# Fitting a nanobody to the helices of a DUF4872 protein

The starting design is a nanobody that rests its CDR1 and CDR2 loops against a helical surface of a bacterial DUF4872 domain-containing protein.

Target sequence: MADTRQQGGLVKTSLESLALARAEKGPMSSKNLYYTLRKPNKMTDIKTAIVTAIRNNAAEYINPPITNIGYKGILKSSTEIVKWFKTSKDIENEFKTCAMLMEKAGTGGALFRNLYRDFLLESYEVLKLEKLKTGYEAFAAIASLWVAVSELFEKVSQTKDFKYIEQASDILKTISEKEKTVMELLAAI

Starting nanobody: QVQLQESGGGLVQAGGSLTLSCAVSGLLLSVNFFGWFRQAPGKEREFVAAITIDGRLRYYTDSVKGRFTISRDNAKNTVFLQMNSLKPEDTAVYYCAAFGASVRKLLKKIGGSAYWGQGTQVTVSS

Folding the sequences together gives this model.
């Protein structure tokens, strides 16, 4: 599996869910990003596709093909931002840019976690598995932590105060632990 | 599910001290904060104090700063509120809370879910 931005394993694993959940839309599409959607034969086929997608995504997140992505990458980032602060020649612009990209990048930060939360909530409504409810509640809390990290990077940009990097580092450690634990839970559904 | 059980309330004279405890159980994956709130008769529930799940940051409402201390014992999954220099206006039912939204959003009442205990009565006599 690719780098942290390739958490698009969600996109890849949710393709079957999109096909099943939206088969009735059959919209005429541009050649980009659209798939040929097939109507599912039965609700059982939809349920199986959802479970497989969630399990596969979780397994790939926990055991990625390369090191330093997923929760391990987040943990490494908790120490790397400290080194970055100490060596940066332009703290103001570098951390302001990082804060903005974390919230506006399509595959990282709080945005990704909120999208996955919504997918898990929809999956819970279909499957009624309690682990899915635990999952979407966990990702809601995790997304809030990513917002907090982005806000701390903005404070670092504004103040150049090391205490905000220490706080962000601690939050990243918490995110890593929570993401590992929730993905282990989801892998076992 | 997160479950919270308060204890330690009671009757105390003004100027006295009291320690509230909150036993926490269940999965905390959805929890970023623990807090204490209180509700006096006929009033809305108000924020008192909060602590981050890692225990490093603490927040207090202005009327209790310097008198109350929130803390957490991670090993025993217990949250404490040490209340010193108690005043009659501190009389209320005190509720322990666990929540995932930021303290700022919770203080502004902008959404977010929370788990609540049953409450414990604190009465401060003149």
């Amino acid at each position: 599996m690719a780098d942290t931005r390739q958490q698009g394993g969600l996109v890849k694993t949710s393709l079957e869910s999109l096909a099943l959940a939206r088969a009735e839309k059959g919209p005429m599409s541009s050649k980009n990003l659209y798939y040929t959607l097939r109507k599912p034969n039965k609700m059982t086929d939809i349920k199986t596709a959802i479970v497989t997608a969630i399990r596969n995504n979780a397994a790939e997140y926990i055991n990625p093909p390369i090191t330093n992505i997923g929760y391990k990458g987040i943990l490494k980032s908790s120490t790397e931002i400290v080194k970055w602060f100490k060596t940066s020649k332009d703290i103001e612009n570098e951390f302001k840019t990082c804060a903005m990209l974390m919230e506006k990048a399509g595959t990282g930060g709080a945005l990704f976690r909120n999208l996955y939360r919504d997918f898990l909530l929809e999956s819970y409504e279909v499957l009624k598995l309690e682990k899915l409810k635990t999952g979407y509640e966990a990702f809601a809390a995790i997304a809030s932590l990513w917002v907090a990290v982005s806000e701390l990077f903005e404070k670092v940009s504004q103040t150049k105060d090391f205490k905000y990097i220490e706080q962000a580092s601690d939050i990243l450690k918490t995110i890593s632990e929570k993401e590992k634990t929730v993905m282990e839970l989801l892998a076992a559904i | 599910q997160v479950q919270l059980q308060e204890s330690g309330g009671g009757l105390v004279q003004a100027g006295g001290s009291l320690t509230l405890s909150c036993a926490v159980s269940g999965l905390l994956l959805s929890v970023n904060f623990f807090g204490w709130f209180r509700q006096a008769p006929g009033k809305e529930r108000e924020f008192v104090a909060a602590i981050t799940i890692d225990g490093r940051l603490r927040y207090y409402t202005d009327s209790v700063k310097g008198r109350f201390t929130i803390s957490r014992d991670n090993a025993k999954n217990t949250v404490f509120l040490q209340m010193n220099s108690l005043k009659p206006e501190d009389t209320a039912v005190y509720y322990c809370a666990a929540f995932g939204a930021s303290v700022r959003k919770l203080l502004k009442k902008i959404g977010g879910s929370a788990y609540w205990g049953q409450g414990t009565q604190v009465t401060v006599s003149s």

Numbering runs sequentially along each chain, without an antibody scheme. All structures and shifts in binding described here are computed, and none has been checked by experiment.

In CDR1, the backbones of Leu28, Leu29 and Val31 hydrogen-bond to the target's Lys178, while Leu29, Ser30 and Asn32 lie against the helices. In CDR2, Arg56 forms a salt bridge with the target's Asp170, Asp54 sits near that same acid, and Leu57 meets the target's Gln167.

## CDR1 and its surroundings

What do Leu29→Trp and Val31→Asp do? Both original residues bond to the target's Lys178, and Leu29 nestles among that lysine, Ala138, Thr181 and Val182.

They are expected to hurt greatly, and no reliable pose emerges. Tryptophan may be too large for the site, or aspartate may unsettle the loop.

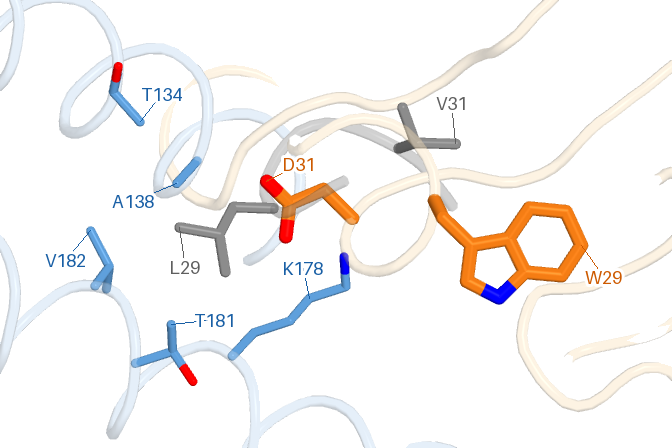
Leu29→Trp and Val31→Asp overlaid on the earlier pose near target Ala138, Lys178 and Val182, with old side chains gray, new ones orange and target residues blue. Here and below, any dashes link polar atoms that lie close in one sampled model; the discussion ignores those that don't recur across predictions.

How does a design with Leu27→Val, Ser30→Asn and Leu57→Ala fare? The old residues respectively graze the target's Thr134, lean on Glu137 and rest against Gln167.

This set is expected to hurt badly, leaving the nanobody's placement uncertain. Trimming the leucines may cost packing, and asparagine may crowd position 30.

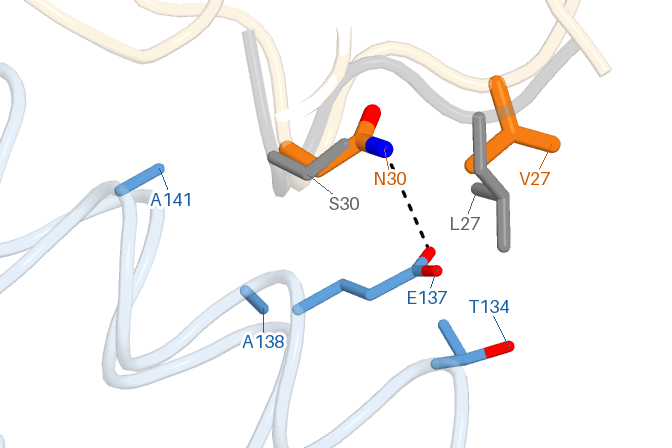
Ser30→Asn and Leu27→Val beside target Thr134, Glu137 and Ala138.

What follows from Leu28→Arg, Val31→Pro and Asn32→Glu? Leu28 and Val31 hold the target's Lys178, while Asn32 bonds to the backbone of target Ala141 and touches Leu145.

The mutations are expected to hurt severely, with no trustworthy complex predicted. Proline could distort the backbone around the lysine, and glutamate lacks asparagine's side-chain hydrogen-bond donor.

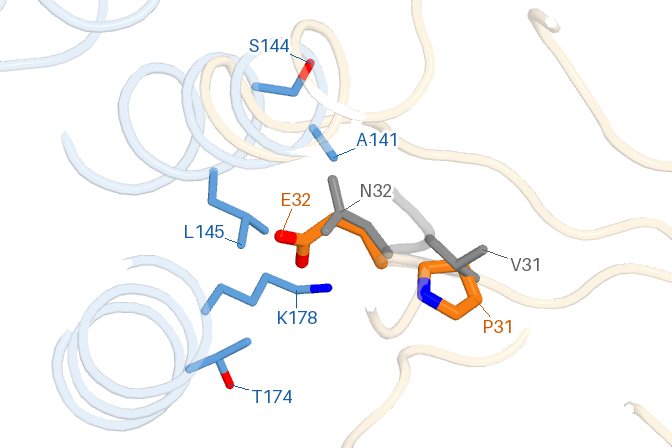
Asn32→Glu and Val31→Pro on the earlier pose, near target Ala141, Leu145 and Lys178.

What about Leu29→Gly with Tyr115→Trp? Leu29 fills the space beside target Val182, whereas Tyr115 in CDR3 only brushes target Glu137.

The pair is expected to hurt substantially, and the design finds no convincing position. Glycine removes leucine's packing and loosens the backbone, a plausible cause, although tryptophan may contribute.

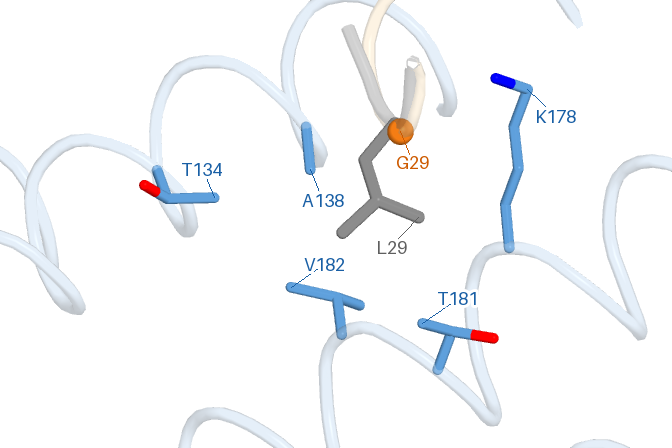
Leu29→Gly on the earlier pose, among target Ala138, Lys178, Thr181 and Val182.

How do Asn32→Tyr and Ile53→Gln compare with the incumbent, still the starting design? Asn32 sits against target Ala141 and Leu145, and Ile53 lightly touches target Thr174 and Lys178.

They are expected to hurt a great deal. There is no dependable pose to inspect, but a bulky ring may be unable to reproduce asparagine's close approach to the helix.

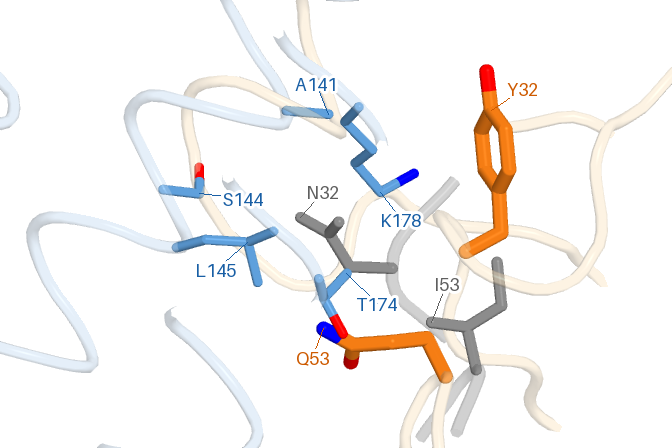
Asn32→Tyr and Ile53→Gln on the earlier pose, near target Ala141, Leu145 and Thr174.

## CDR2 opposite the target's Asp170

What happens with Thr52→Ser and Asp54→Thr? Thr52 has no lasting contact, and Asp54 lies close to the target's Asp170.

These mutations are expected to help, and both pass into the new incumbent. Thr54 hydrogen-bonds to Asp170 and rests against it, while Ser52 just reaches it. Exchanging repulsion between two acids for a hydrogen bond is the likely benefit, though neither mutation is tested alone.

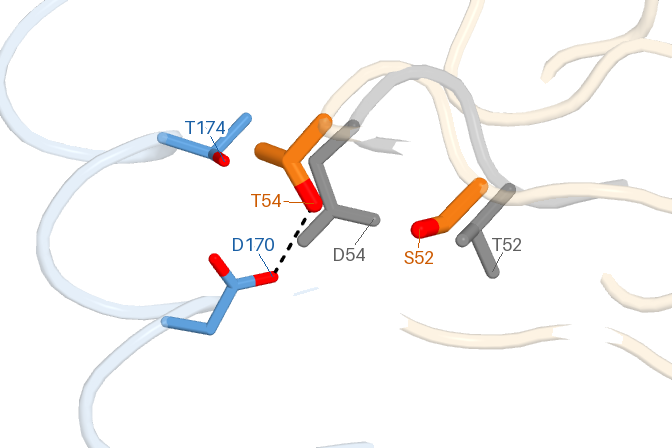
Asp54→Thr and Thr52→Ser facing target Asp170 and Thr174.

## CDR1 side chains and the neighbouring loops

What is the effect of Leu29→Arg and Ser30→Asn? In the incumbent, Leu29 contacts the target's Lys178, Thr181 and Val182, and Ser30 meets Glu137.

Together they are expected to hurt sharply, and the binding geometry is unresolved. Arginine would bring positive charge to a largely nonpolar site beside a lysine, and asparagine may again be too large.

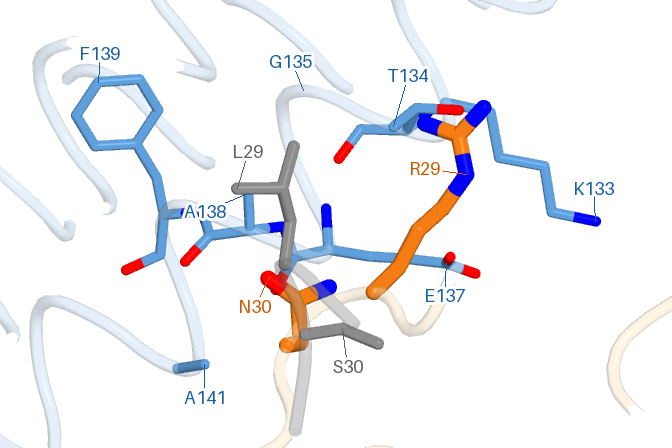
Leu29→Arg and Ser30→Asn on the earlier pose, near target Thr134, Glu137 and Ala138.

Where do Ser30→Gly, Asn32→Thr and Gly100→Leu lead? Ser30 touches target Glu137, Asn32 engages target Ala141 and Leu145, and Gly100 in CDR3 skims target Ser144.

The combination is expected to hurt heavily and gives no credible pose. Threonine may not reach asparagine's bonding partner, glycine may slacken CDR1, and leucine may lack room.

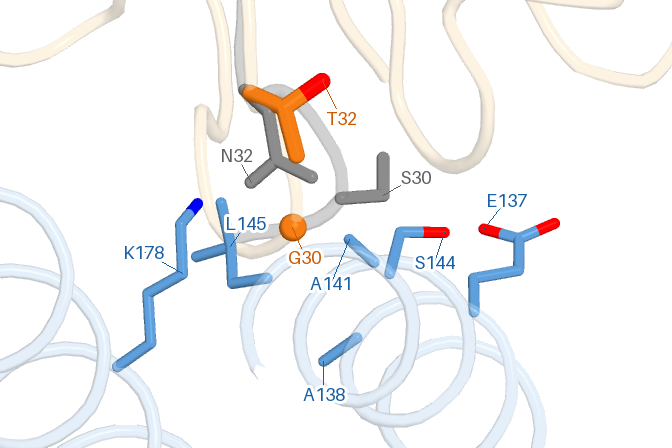
Asn32→Thr and Ser30→Gly on the earlier pose, beside target Glu137, Ala141 and Leu145.

And Leu29→Ile with Leu57→His and Gly100→Pro? Leu29 lies against target Lys178, Thr181 and Val182, Leu57 against Gln167, and Gly100 at the edge of Ser144.

These too are expected to hurt greatly, with no settled placement. Isoleucine branches nearer the backbone and may fit differently, but the histidine or proline could equally be responsible.

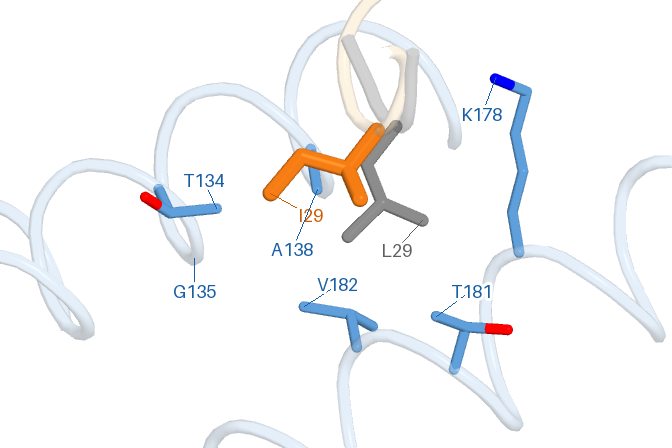
Leu29→Ile on the earlier pose, among target Ala138, Lys178, Thr181 and Val182.

## Position 54 and the rim of the interface

What comes of Thr54→Tyr, Ala101→Asp and Ser113→Val? Thr54 bonds to target Asp170; in CDR3, Ala101 has no stable contact and Ser113 grazes target Glu137.

The trio is expected to help, making this design the incumbent. Tyr54 gives up the hydrogen bond but spreads across target Leu145, Asp170 and Ile171. Ile53 settles onto target Thr174, while Asn32 loses its packing against Ala141. Broader packing could explain the gain, although Asp101 and Val113, which have no persistent contacts, might act indirectly.

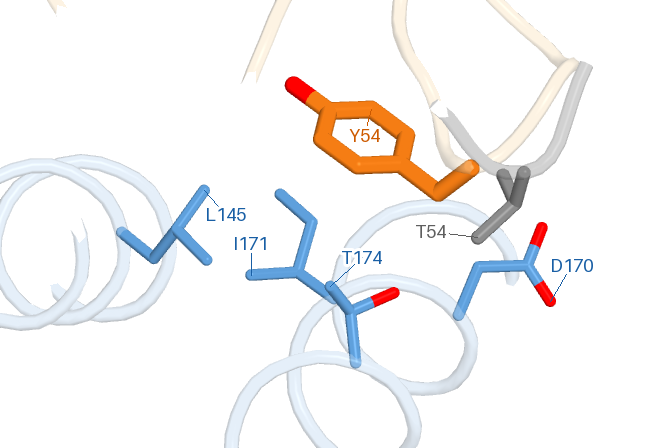
Thr54→Tyr beside target Leu145, Asp170 and Ile171.

Which way do Ile53→Thr, Tyr54→Ser and Asp101→Arg move the prediction? Ile53 rests on target Thr174, Tyr54 covers Leu145, Asp170 and Ile171, and Asp101 has no regular partner.

They are expected to hurt, so the incumbent stays. Ser54 bonds to Asp170, Thr53 only brushes Thr174, and Arg101 approaches the target's Arg117. That repulsion, or lost packing, may outweigh new contacts from Leu57 to target Ile171 and from Val113 to target Glu137.

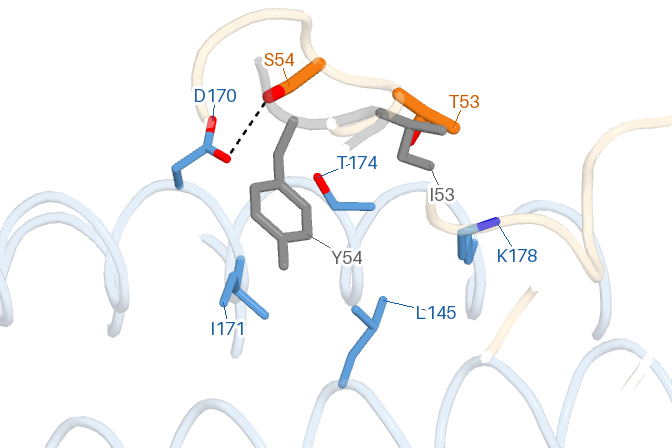
Tyr54→Ser and Ile53→Thr near target Asp170, Ile171 and Thr174.

What if Tyr54→Ser comes with Ser30→Ala instead? Tyr54 spans the same patch around target Asp170, and Ser30 leans on target Glu137.

This pairing is expected to help, and both mutations are kept. Ser54 hydrogen-bonds to Asp170, Ala30 stays against Glu137, and Val113 joins it there, although Ile53 eases away from target Thr174. Alanine may suit a close approach that needs no hydroxyl. The opposite outcomes with Ser54 show how much accompanying mutations matter.

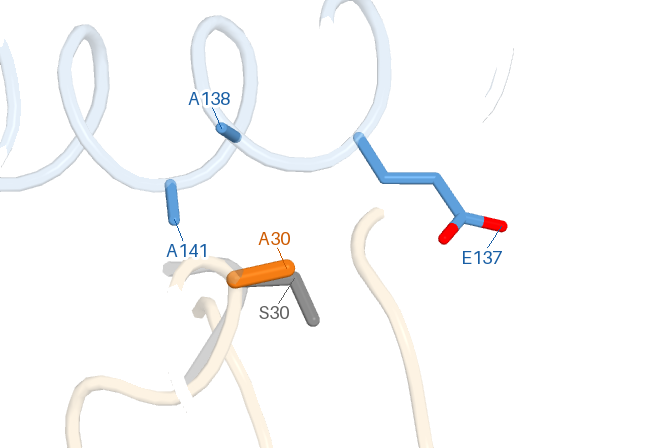
Ser30→Ala beside target Glu137, Ala138 and Ala141.

How do Val31→Ile, Ile53→Leu and Ser54→Thr perform? Val31 bonds through its backbone to target Lys178, Ile53 skims Thr174 and Lys178, and Ser54 bonds to Asp170.

Although conservative, they are expected to hurt. Those contacts survive and Thr54 adds packing against Asp170, but Val113 comes off target Glu137. That loss may matter; the local contacts offer little explanation.

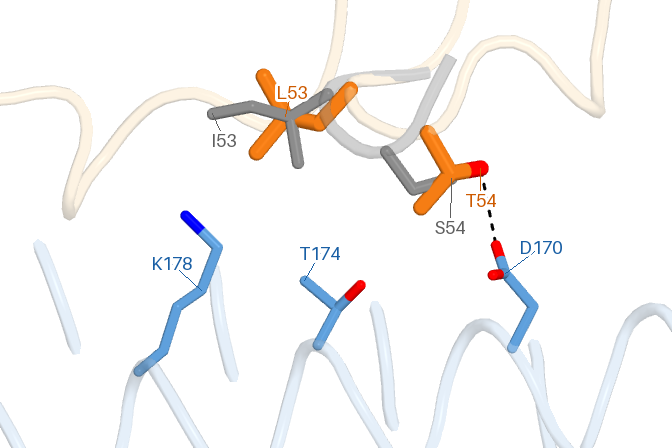
Ser54→Thr and Ile53→Leu near target Asp170, Thr174 and Lys178.

What results from Ala30→Ser, Ser54→Thr and Ala114→Asn? Ala30 touches target Glu137, Ser54 bonds to target Asp170, and Ala114 makes no sustained contact.

Relative to the incumbent, they are expected to hurt. Ser30 still meets Glu137, Thr54 bonds to and lies against Asp170, and Asn114 finds no steady partner. Val113 again loses Glu137, perhaps through a small shift in the loops.

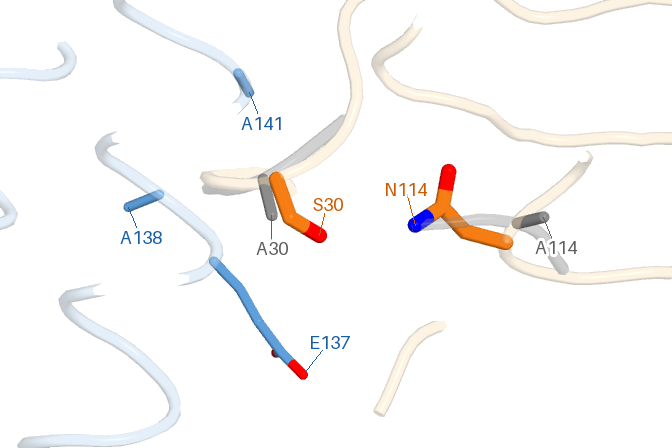
Ala30→Ser and Ala114→Asn with target Glu137, Ala138 and Ala141.

What does Ser54→Thr do alongside Ile110→Pro? Ser54 bonds to target Asp170, while Ile110 in CDR3 has no consistent target contact.

The two are expected to hurt severely. Thr54 touches Asp170 without the hydrogen bond, and Pro110 makes no lasting contact. Since Thr54 keeps that bond in other designs, proline may be reshaping CDR3 and shifting the nanobody.

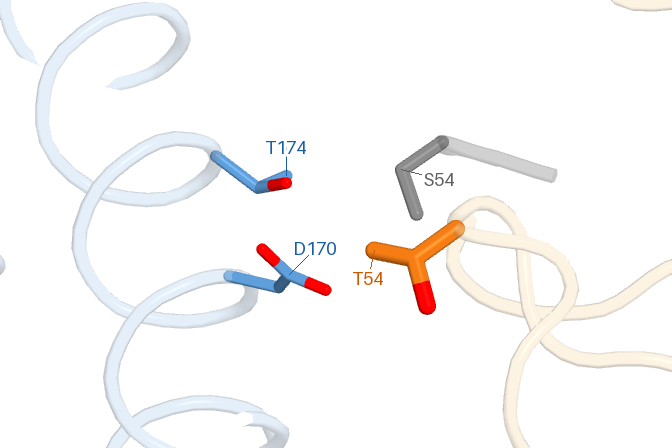
Ser54→Thr opposite target Asp170 and Thr174.

## The whole interface

The best design carries Ser30→Ala, Thr52→Ser, Asp54→Ser, Ala101→Asp and Ser113→Val. It has a confidently modelled interface and is predicted to bind far better than the start.

Final nanobody: QVQLQESGGGLVQAGGSLTLSCAVSGLLLAVNFFGWFRQAPGKEREFVAAISISGRLRYYTDSVKGRFTISRDNAKNTVFLQMNSLKPEDTAVYYCAAFGDSVRKLLKKIGGVAYWGQGTQVTVSS

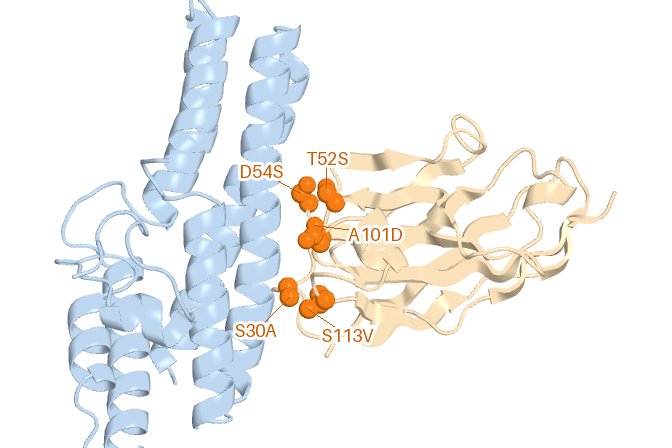
The final complex, with the target pale blue, the binder pale orange and side chains that differ from the start as orange spheres.

The predictions favor a CDR1 whose backbone at 28, 29 and 31 holds the target's Lys178, with leucine at 29 for nonpolar packing, a small residue such as alanine at 30, and asparagine at 32 to bond to target Ala141. Every design that replaces Leu29 or Asn32 loses its reliable pose, though always with other mutations present.

Opposite the target's Asp170, they favor Arg56 for the salt bridge and a neutral residue at 54, with serine in the best combination and tyrosine also workable. Leu57 against target Gln167 and Ile171, and Val113 against target Glu137, complete the interface. They argue against placing like charges beside the target's Asp170 or Arg117 and, more tentatively, against introducing proline into CDR1 or CDR3.